# Designing a nanobody against a Clostridium glycosyltransferase

The target is a family 2 glycosyltransferase from Clostridium, and the sequence used here may cover just one domain of it.

Target sequence: LYMEKLVSIAIVNWNGEKYLYKCIKSLLNQNYKNIEIIVIDNDSTDNSVKIIEENFLDSIKLFRNKNTGYAD

Starting nanobody sequence: QVQLQESGGGLVQAGGSLRLSCAASGRTDSISAVAWFRQTPGKEREFVAAILWRSGSPLYADSVKGRLTISRGNAKNTVSLQMNVLKPDDTAVYYCAALTFSGGRQDNYWGQGTQVTVSS

A model of the two together, with the target as the first chain:
Amino acid sequence: LYMEKLVSIAIVNWNGEKYLYKCIKSLLNQNYKNIEIIVIDNDSTDNSVKIIEENFLDSIKLFRNKNTGYAD
Amino acid sequence: QVQLQESGGGLVQAGGSLRLSCAASGRTDSISAVAWFRQTPGKEREFVAAILWRSGSPLYADSVKGRLTISRGNAKNTVSLQMNVLKPDDTAVYYCAALTFSGGRQDNYWGQGTQVTVSS
Repeated sequence: LYMEKLVSIAIVNWNGEKYLYKCIKSLLNQNYKNIEIIVIDNDSTDNSVKIIEENFLDSIKLFRNKNTGYAD
Repeated sequence: QVQLQESGGGLVQAGGSLRLSCAASGRTDSISAVAWFRQTPGKEREFVAAILWRSGSPLYADSVKGRLTISRGNAKNTVSLQMNVLKPDDTAVYYCAALTFSGGRQDNYWGQGTQVTVSS
């Protein structure tokens, strides 16, 4: 039984709303199925995060740059 | 569920080197990536580098390519950031963060930060 190797794809995004949808969609249309896509958003102020949340949240892993998470 | 502790910060002269470490504990089996961000007073946090947990593949901000190296550390569940040819502009608090994914839920966990100061 052959197991496919995982291919990990990472994107750093900063204010890329004009390109992000098409970029992610083309990666998701690949024939190779054992992939993970990780988007690291570098504190975008455009619609980049909204595009991901509206169109791709179930398909990619989004790492947002938020000022939360050190000890209370 | 994941706790992160940074170490290795300090004061260094321009052109020098520092090695930062990030130790993860708790529910570490769900980690998908670990990243370093940095922040100077009055500015937003900025991405520095990340390592994808399963593949070990690194990712760097353009501003640091060629000077910084992210890798898995020698100890279990650690990540190392080797910082070479440091510039005063690299002065910041450096934060380690973990992106977890389990059961369809994404969560981000952050460490408390470690100060890096580069003197001219």

The site lies mostly on the target's β-strands, around Ser8 to Val12, Glu36 to Ile40 and Lys61 to Arg64, and extends into nearby loops. All structures here are computed, so every effect on binding is a prediction, not a measurement.

Residues are numbered sequentially along each chain, not by an antibody scheme. Each step makes substitutions in the binder and compares the result with the running best. At first that is the starting nanobody, which has no reliable modelled position on the target.

Step 1. Does Leu52Arg + Asn108Ala, in the CDR2 and CDR3 loops, make the nanobody a weaker binder? Neither original residue has an established contact. Prediction: yes, weaker. The variant also lacks a dependable pose, so contacts cannot explain the loss, and both substitutions are dropped.

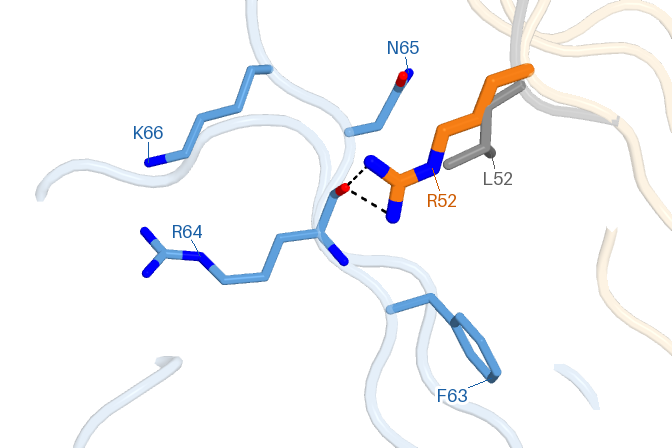
Leu52Arg near target Phe63, Arg64, Asn65 and Lys66, with the old binder laid onto the new pose (old side chain gray, new one orange, target residues blue). These views use one predicted model apiece and draw its polar contacts as dashes; the discussion ignores those that don't recur across predictions.

Step 2. Might Ala35Gln, at a CDR1 position with no known partner yet, weaken binding? Prediction: yes, a weaker binder. A small nonpolar side chain becomes longer and polar, but its placement is too uncertain to say why that hurts. Ala35 stays.

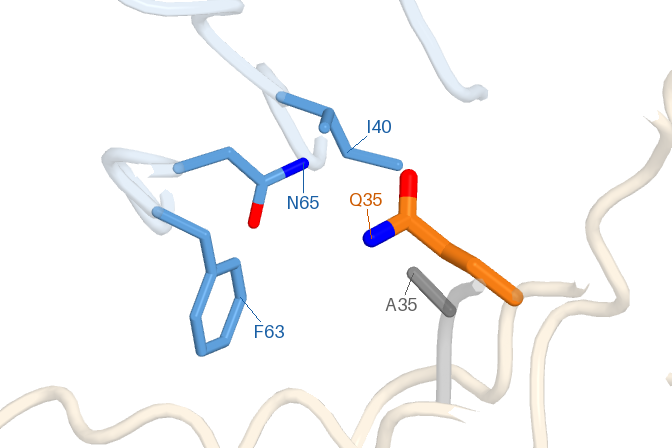
Ala35Gln with target Ile40, Phe63 and Asn65.

Step 3. What is the call on Leu59Met + Ala98Pro: keep, cut or indifferent? These CDR2 and CDR3 positions have no defined contacts so far. Prediction: cut; binding worsens. No clear pose emerges to show which substitution is responsible.

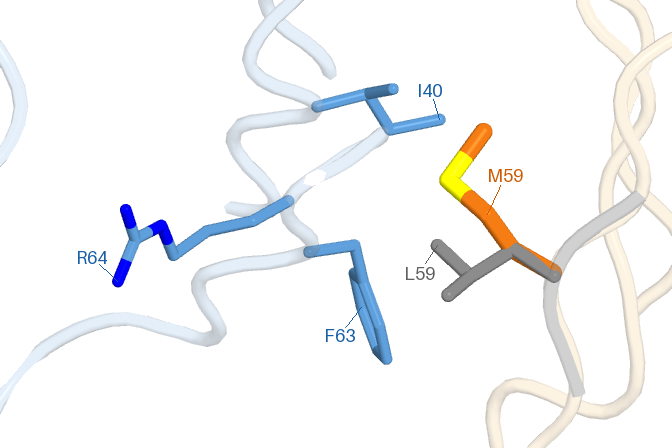
Leu59Met near target Ile40, Phe63 and Arg64, with the old binder laid onto the new pose.

Step 4. Does Ser55Arg + Asn108Trp weaken binding? It replaces small polar residues in CDR2 and CDR3 whose partners are still unresolved. Prediction: yes, weaker. The bulkier pair leaves the docking uncertain and the cause unknown, and is set aside.

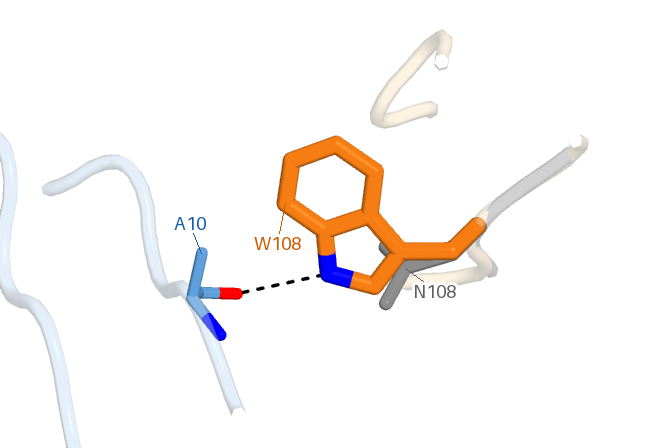
Asn108Trp near target Ala10, with the old binder laid onto the new pose.

Step 5. Could Leu99Arg + Asn108Val, both in CDR3 and both without assigned contacts, make a weaker binder? Prediction: yes, a weaker one. There is again no trustworthy interface to interpret, and the starting nanobody remains the running best.

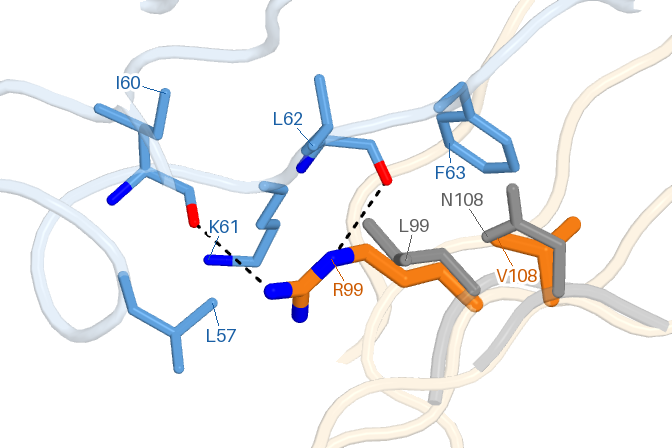
Leu99Arg + Asn108Val near target Leu57 and Ile60 to Phe63, with the old binder laid onto the new pose.

Step 6. Keep, cut or indifferent on Gln106Val + Asn108His? Neither CDR3 residue has a settled partner beforehand. Prediction: indifferent; binding is about flat. A pose does appear, with binder Val106 against target Lys61. Binder His108 hydrogen bonds to the backbone of target Leu62 and Arg64 and rests against Phe63, Arg64 and Asn67. These plausible contacts bring no clear gain, and the pair is not carried forward.

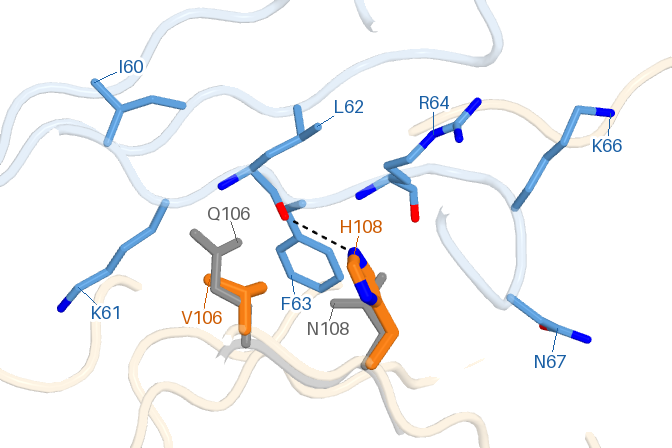
Gln106Val + Asn108His with target Ile60 to Arg64, Lys66 and Asn67.

Step 7. Does Arg54Phe + Ala97Leu, at CDR2 and CDR3 positions with no established contacts, weaken binding? Prediction: yes, weaker. The added hydrophobic surface yields no convincing pose, leaving the reason open. Both substitutions are dropped.

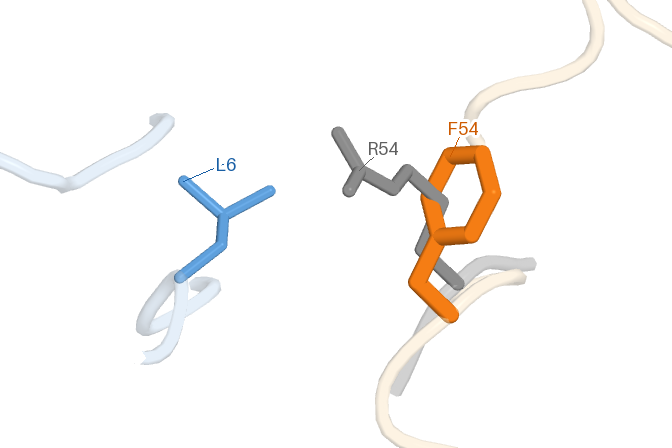
Arg54Phe with target Leu6.

Step 8. Might Leu52Phe + Leu59Pro make a weaker binder? Both leucines sit in CDR2, with no reliable contacts to go on. Prediction: not weaker; stronger, in fact. The nanobody now has a defined pose, with its Phe52 against target Ser8, Ala10 and Ile38, and its Pro59 against Ala10. A flat ring may suit this patch of small and nonpolar side chains, and proline may stiffen the binder's backbone, though their contributions cannot be separated. This becomes the running best.

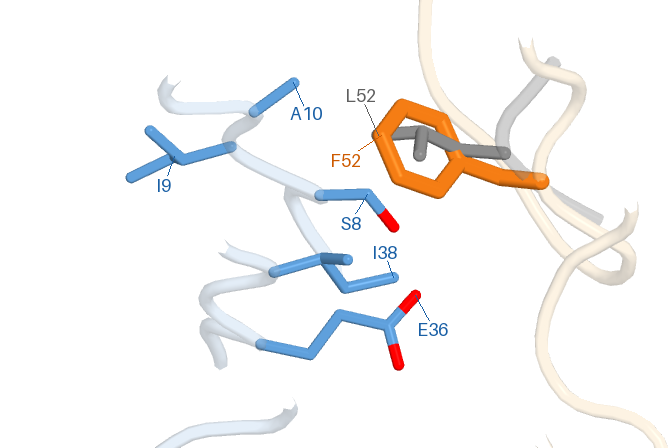
Leu52Phe with target Ser8, Ile9, Ala10, Glu36 and Ile38.

Step 9. What is the call on Phe101Tyr + Asn108Ser in CDR3? Binder Phe101 leans on target Lys61, while Asn108 touches target Phe63 and hydrogen bonds to the backbone of Leu62 and Arg64. Prediction: cut; binding worsens. The pose becomes uncertain again. Serine may be too short to make asparagine's backbone bonds, but this step alone cannot assign the blame.

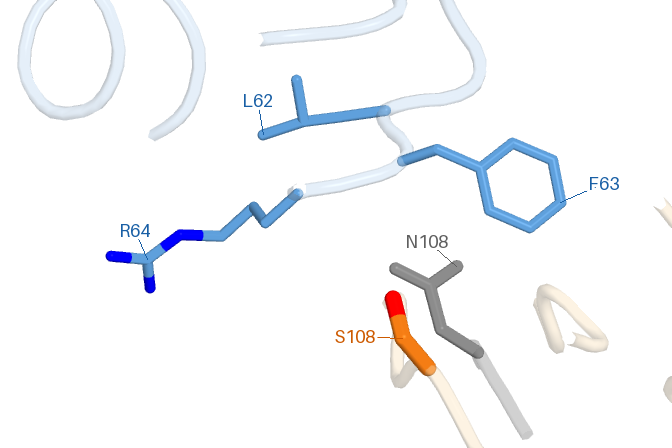
Asn108Ser with target Leu62, Phe63 and Arg64.

Step 10. Does Ala33Leu + Ala98Val weaken binding? Ala33 in CDR1 sits against target Phe63, which Ala98 in CDR3 only grazes. Prediction: no, binding is essentially unchanged. Leu33 reaches target Ile38 as well as Phe63, while Val98 stays marginal. Binder Phe37 and Phe52 gain contacts, but binder Ser55 loses hydrogen bonds to target Leu6 and Ser8, and binder Leu99 leaves target Leu62. The gains and losses may cancel, and both alanines stay.

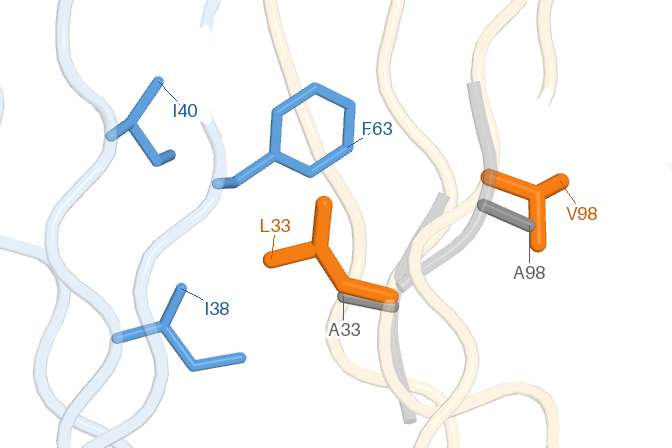
Ala33Leu + Ala98Val with target Ile38, Ile40 and Phe63.

Step 11. Could Ser57Gly + Pro58Ile make a weaker binder? Neither CDR2 residue touches the target consistently. Prediction: not weaker, but stronger. The new residues make no lasting contact either, and binder Ser55 loses its backbone-mediated hydrogen bonds with target Leu6 and Ser8. Contacts do not explain the gain, which might come from a change in loop shape. Both substitutions join the running best.

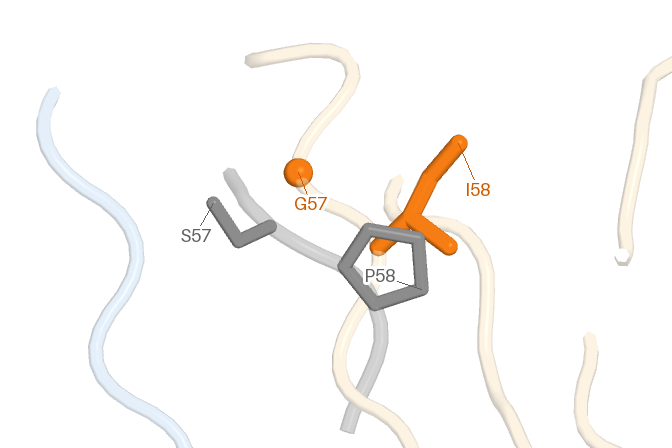
Ser57Gly + Pro58Ile, with no target residue close enough to draw.

Step 12. Keep, cut or indifferent on Ser55Leu? This CDR2 serine still touches target Leu6 and retains a hydrogen bond to Ser8. Prediction: cut; binding worsens sharply. The variant has no dependable pose. Leucine removes the hydroxyl and adds bulk, suggesting that this position needs a small side chain, a polar one or both.

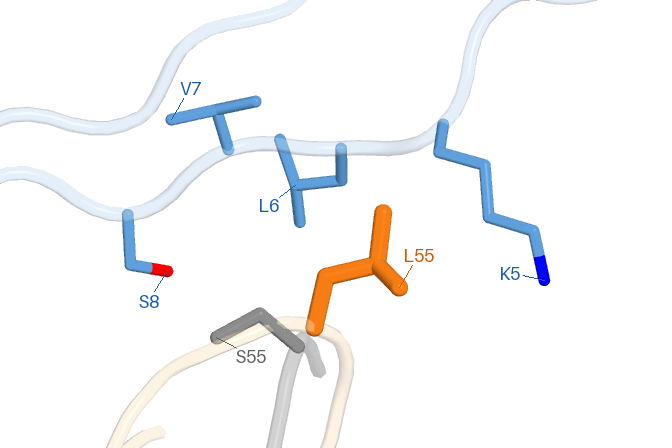
Ser55Leu near target Lys5 to Ser8, with the variant laid onto the earlier design's pose.

Step 13. Does Ser32Asp + Ala35Leu in CDR1 weaken binding? Ser32 hydrogen bonds to target Lys61, and Ala35 touches target Phe63. Prediction: no, it strengthens it. Asp32 forms a salt bridge with that lysine, while Leu35 lies against the phenylalanine. The pose shifts, bringing binder Trp110 onto target Phe63, while binder Gln106 loses its packing with target Leu57 and binder Asn108 its bond to target Leu62. Charge pairing and fuller hydrophobic packing may both help, and the pair is carried forward.

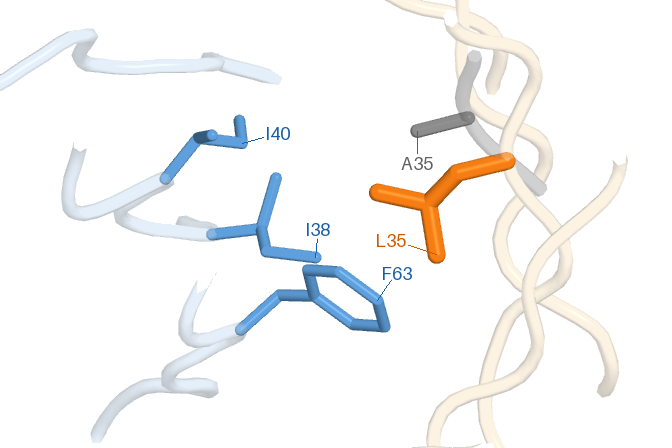
Ala35Leu with target Ile38, Ile40 and Phe63.

Step 14. Might Asp32Met, replacing the CDR1 partner of target Lys61, weaken binding? Prediction: yes, a weaker binder. Methionine still touches the lysine but cannot pair with its charge. Binder Leu35, Ser55 and Leu99 gain contacts, while Phe47 and Phe52 lose some. The missing salt bridge is a likely cause, and Asp32 stays.

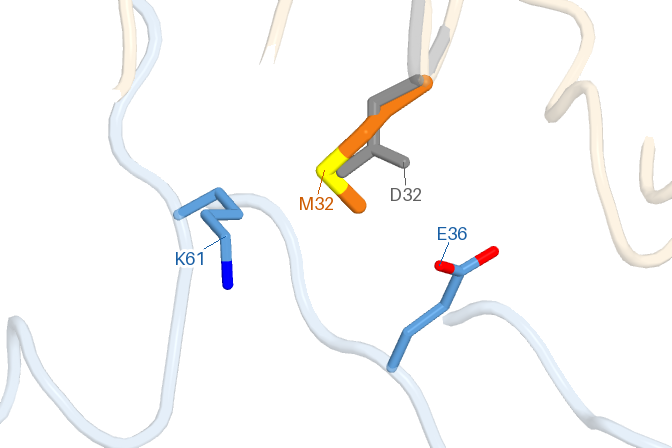
Asp32Met near target Glu36 and Lys61, with the old binder laid onto the new pose.

Step 15. What is the call on Asp32Leu + Ala33Met in CDR1? Asp32 pairs with target Lys61, and Ala33 just brushes target Ile38. Prediction: cut; binding worsens. Met33 packs against target Ile38 and Ile40, and neighboring contacts rearrange, with binder Phe37 losing target Ile40. Leu32 touches the lysine without a salt bridge. As in step 14, nonpolar contact seems a poor replacement for the charge, though Met33 may share the blame.

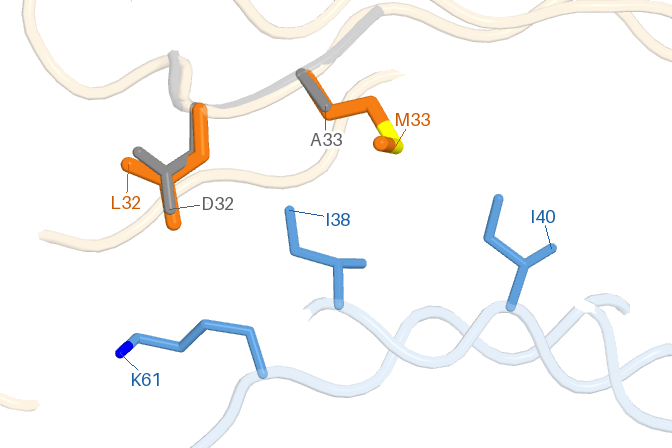
Asp32Leu + Ala33Met near target Ile38, Ile40 and Lys61, with the old binder laid onto the new pose.

Step 16. Does Asn108Val alone weaken binding? This CDR3 asparagine rests on target Phe63 and hydrogen bonds to the backbone of Arg64. Prediction: yes, far weaker. The nanobody can no longer be placed reliably. Valine's side chain cannot hydrogen bond, which suggests that the link to the target backbone is an important anchor. Histidine made that link in step 6, whose pair was tolerated. Asn108 stays.

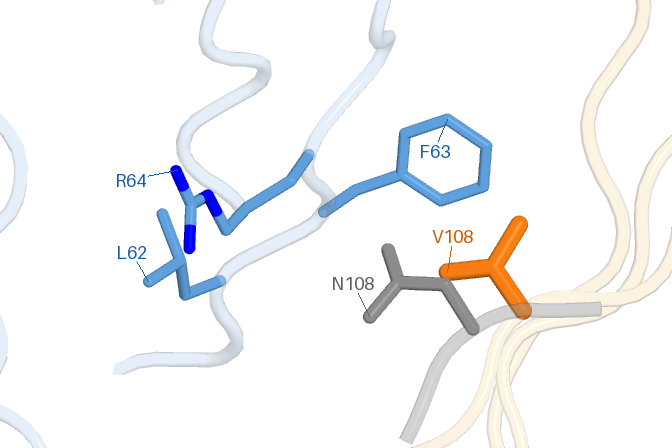
Asn108Val with target Leu62, Phe63 and Arg64.

Step 17. Could Phe101Tyr alone make a weaker binder? In the running best, this CDR3 ring has no persistent target contact. Prediction: not weaker; stronger, in fact. Tyrosine has none either, so the interface offers no direct explanation. The result points toward Asn108Ser as the problem in step 9, although the surrounding design has since changed. Tyr101 joins the running best.

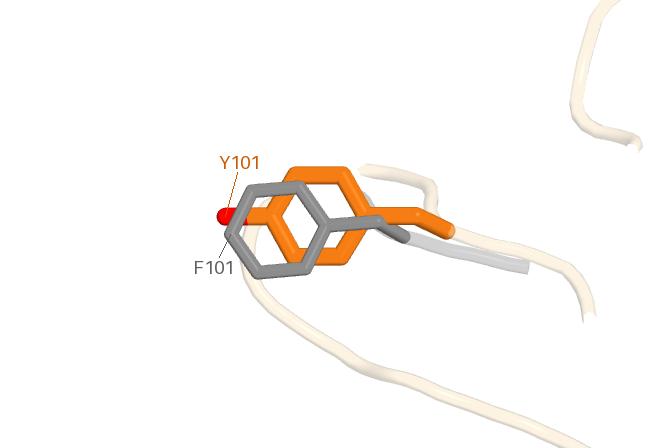
Phe101Tyr, with no target residue close enough to draw.

Step 18. Keep, cut or indifferent on Gln106Asp? This CDR3 glutamine skims target Leu57, Ile60, Lys61 and Leu62. Prediction: indifferent; binding is about flat. The shorter aspartate holds no contact, even with the lysine, so an added negative charge probably helps only where it can reach a partner. Gln106 stays.

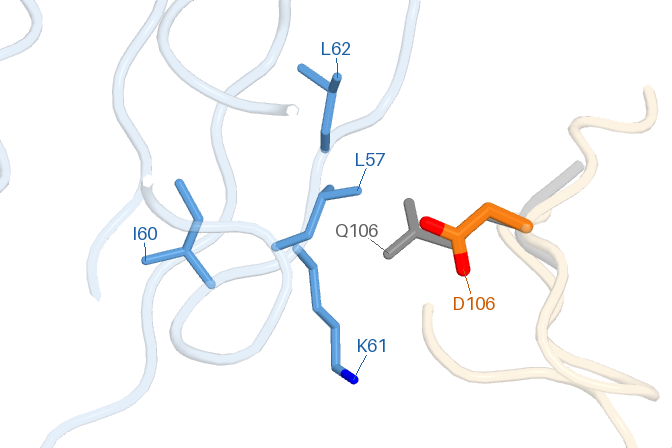
Gln106Asp with target Leu57, Ile60, Lys61 and Leu62.

Step 19. Does Ala33Gly + Leu35Ile in CDR1 weaken binding? Ala33 lightly touches target Ile38, and Leu35 sits against target Phe63. Prediction: yes, far weaker. Gly33 makes no stable contact, while Ile35 meets target Ile40 and Phe63. The pose shifts: binder Ser55 gains contacts, but Phe47 and Phe52 lose some, and Asp32 moves close to the like charge of target Glu36. Glycine's flexibility or isoleucine's branching could drive the shift, and neither is kept.

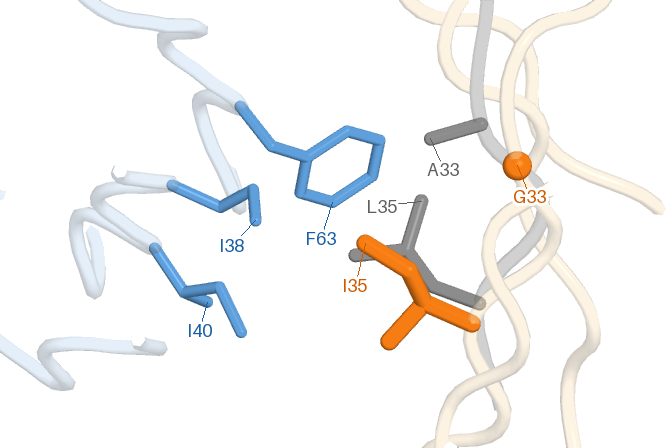
Ala33Gly + Leu35Ile with target Ile38, Ile40 and Phe63.

The best design overall comes from step 17 and carries Ser32Asp + Ala35Leu + Leu52Phe + Ser57Gly + Pro58Ile + Leu59Pro + Phe101Tyr. It is predicted to bind far better than the starting nanobody, with a confidently modelled interface.

Final sequence: QVQLQESGGGLVQAGGSLRLSCAASGRTDSIDAVLWFRQTPGKEREFVAAIFWRSGGIPYADSVKGRLTISRGNAKNTVSLQMNVLKPDDTAVYYCAALTYSGGRQDNYWGQGTQVTVSS

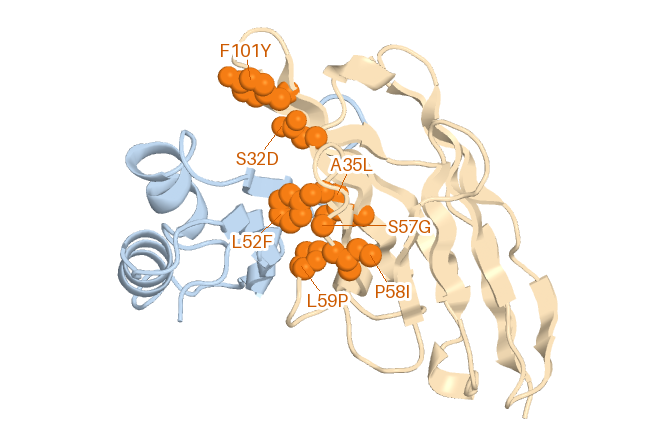
The final complex, with the target pale blue, the binder pale orange and the side chains that differ from the start as orange spheres.

The predictions favor a binder that covers the target's hydrophobic strand surface with aromatic and aliphatic side chains. Binder Leu35, Ala97 and Leu99 gather around target Phe63 together with framework residues Phe37 and Trp110. Binder Phe47 covers target Ala10, Val12 and Ile40, binder Phe52 spans target Ser8, Glu36 to Ile38 and Lys61, and binder Pro59 lies along target Ser8 to Ala10.

Around that core, they favor well-placed polar groups: an acidic Asp32 for target Lys61, a small Ser55 that now hydrogen bonds to target Glu36, and Asn108 for the backbone of target Arg64. The binder's framework adds hydrogen bonds from Arg45 to target Asn65 and Lys66, and from the Tyr60 backbone to target Ser8. The binder's Gly57 and Ile58, as a pair, and Tyr101 are also favored, despite making no steady contact.

The predictions argue against hydrophobic replacements at binder positions 32, 55 and 108, and against combining Gly33 with Ile35. On this target, they favor added packing that leaves the polar anchors in place.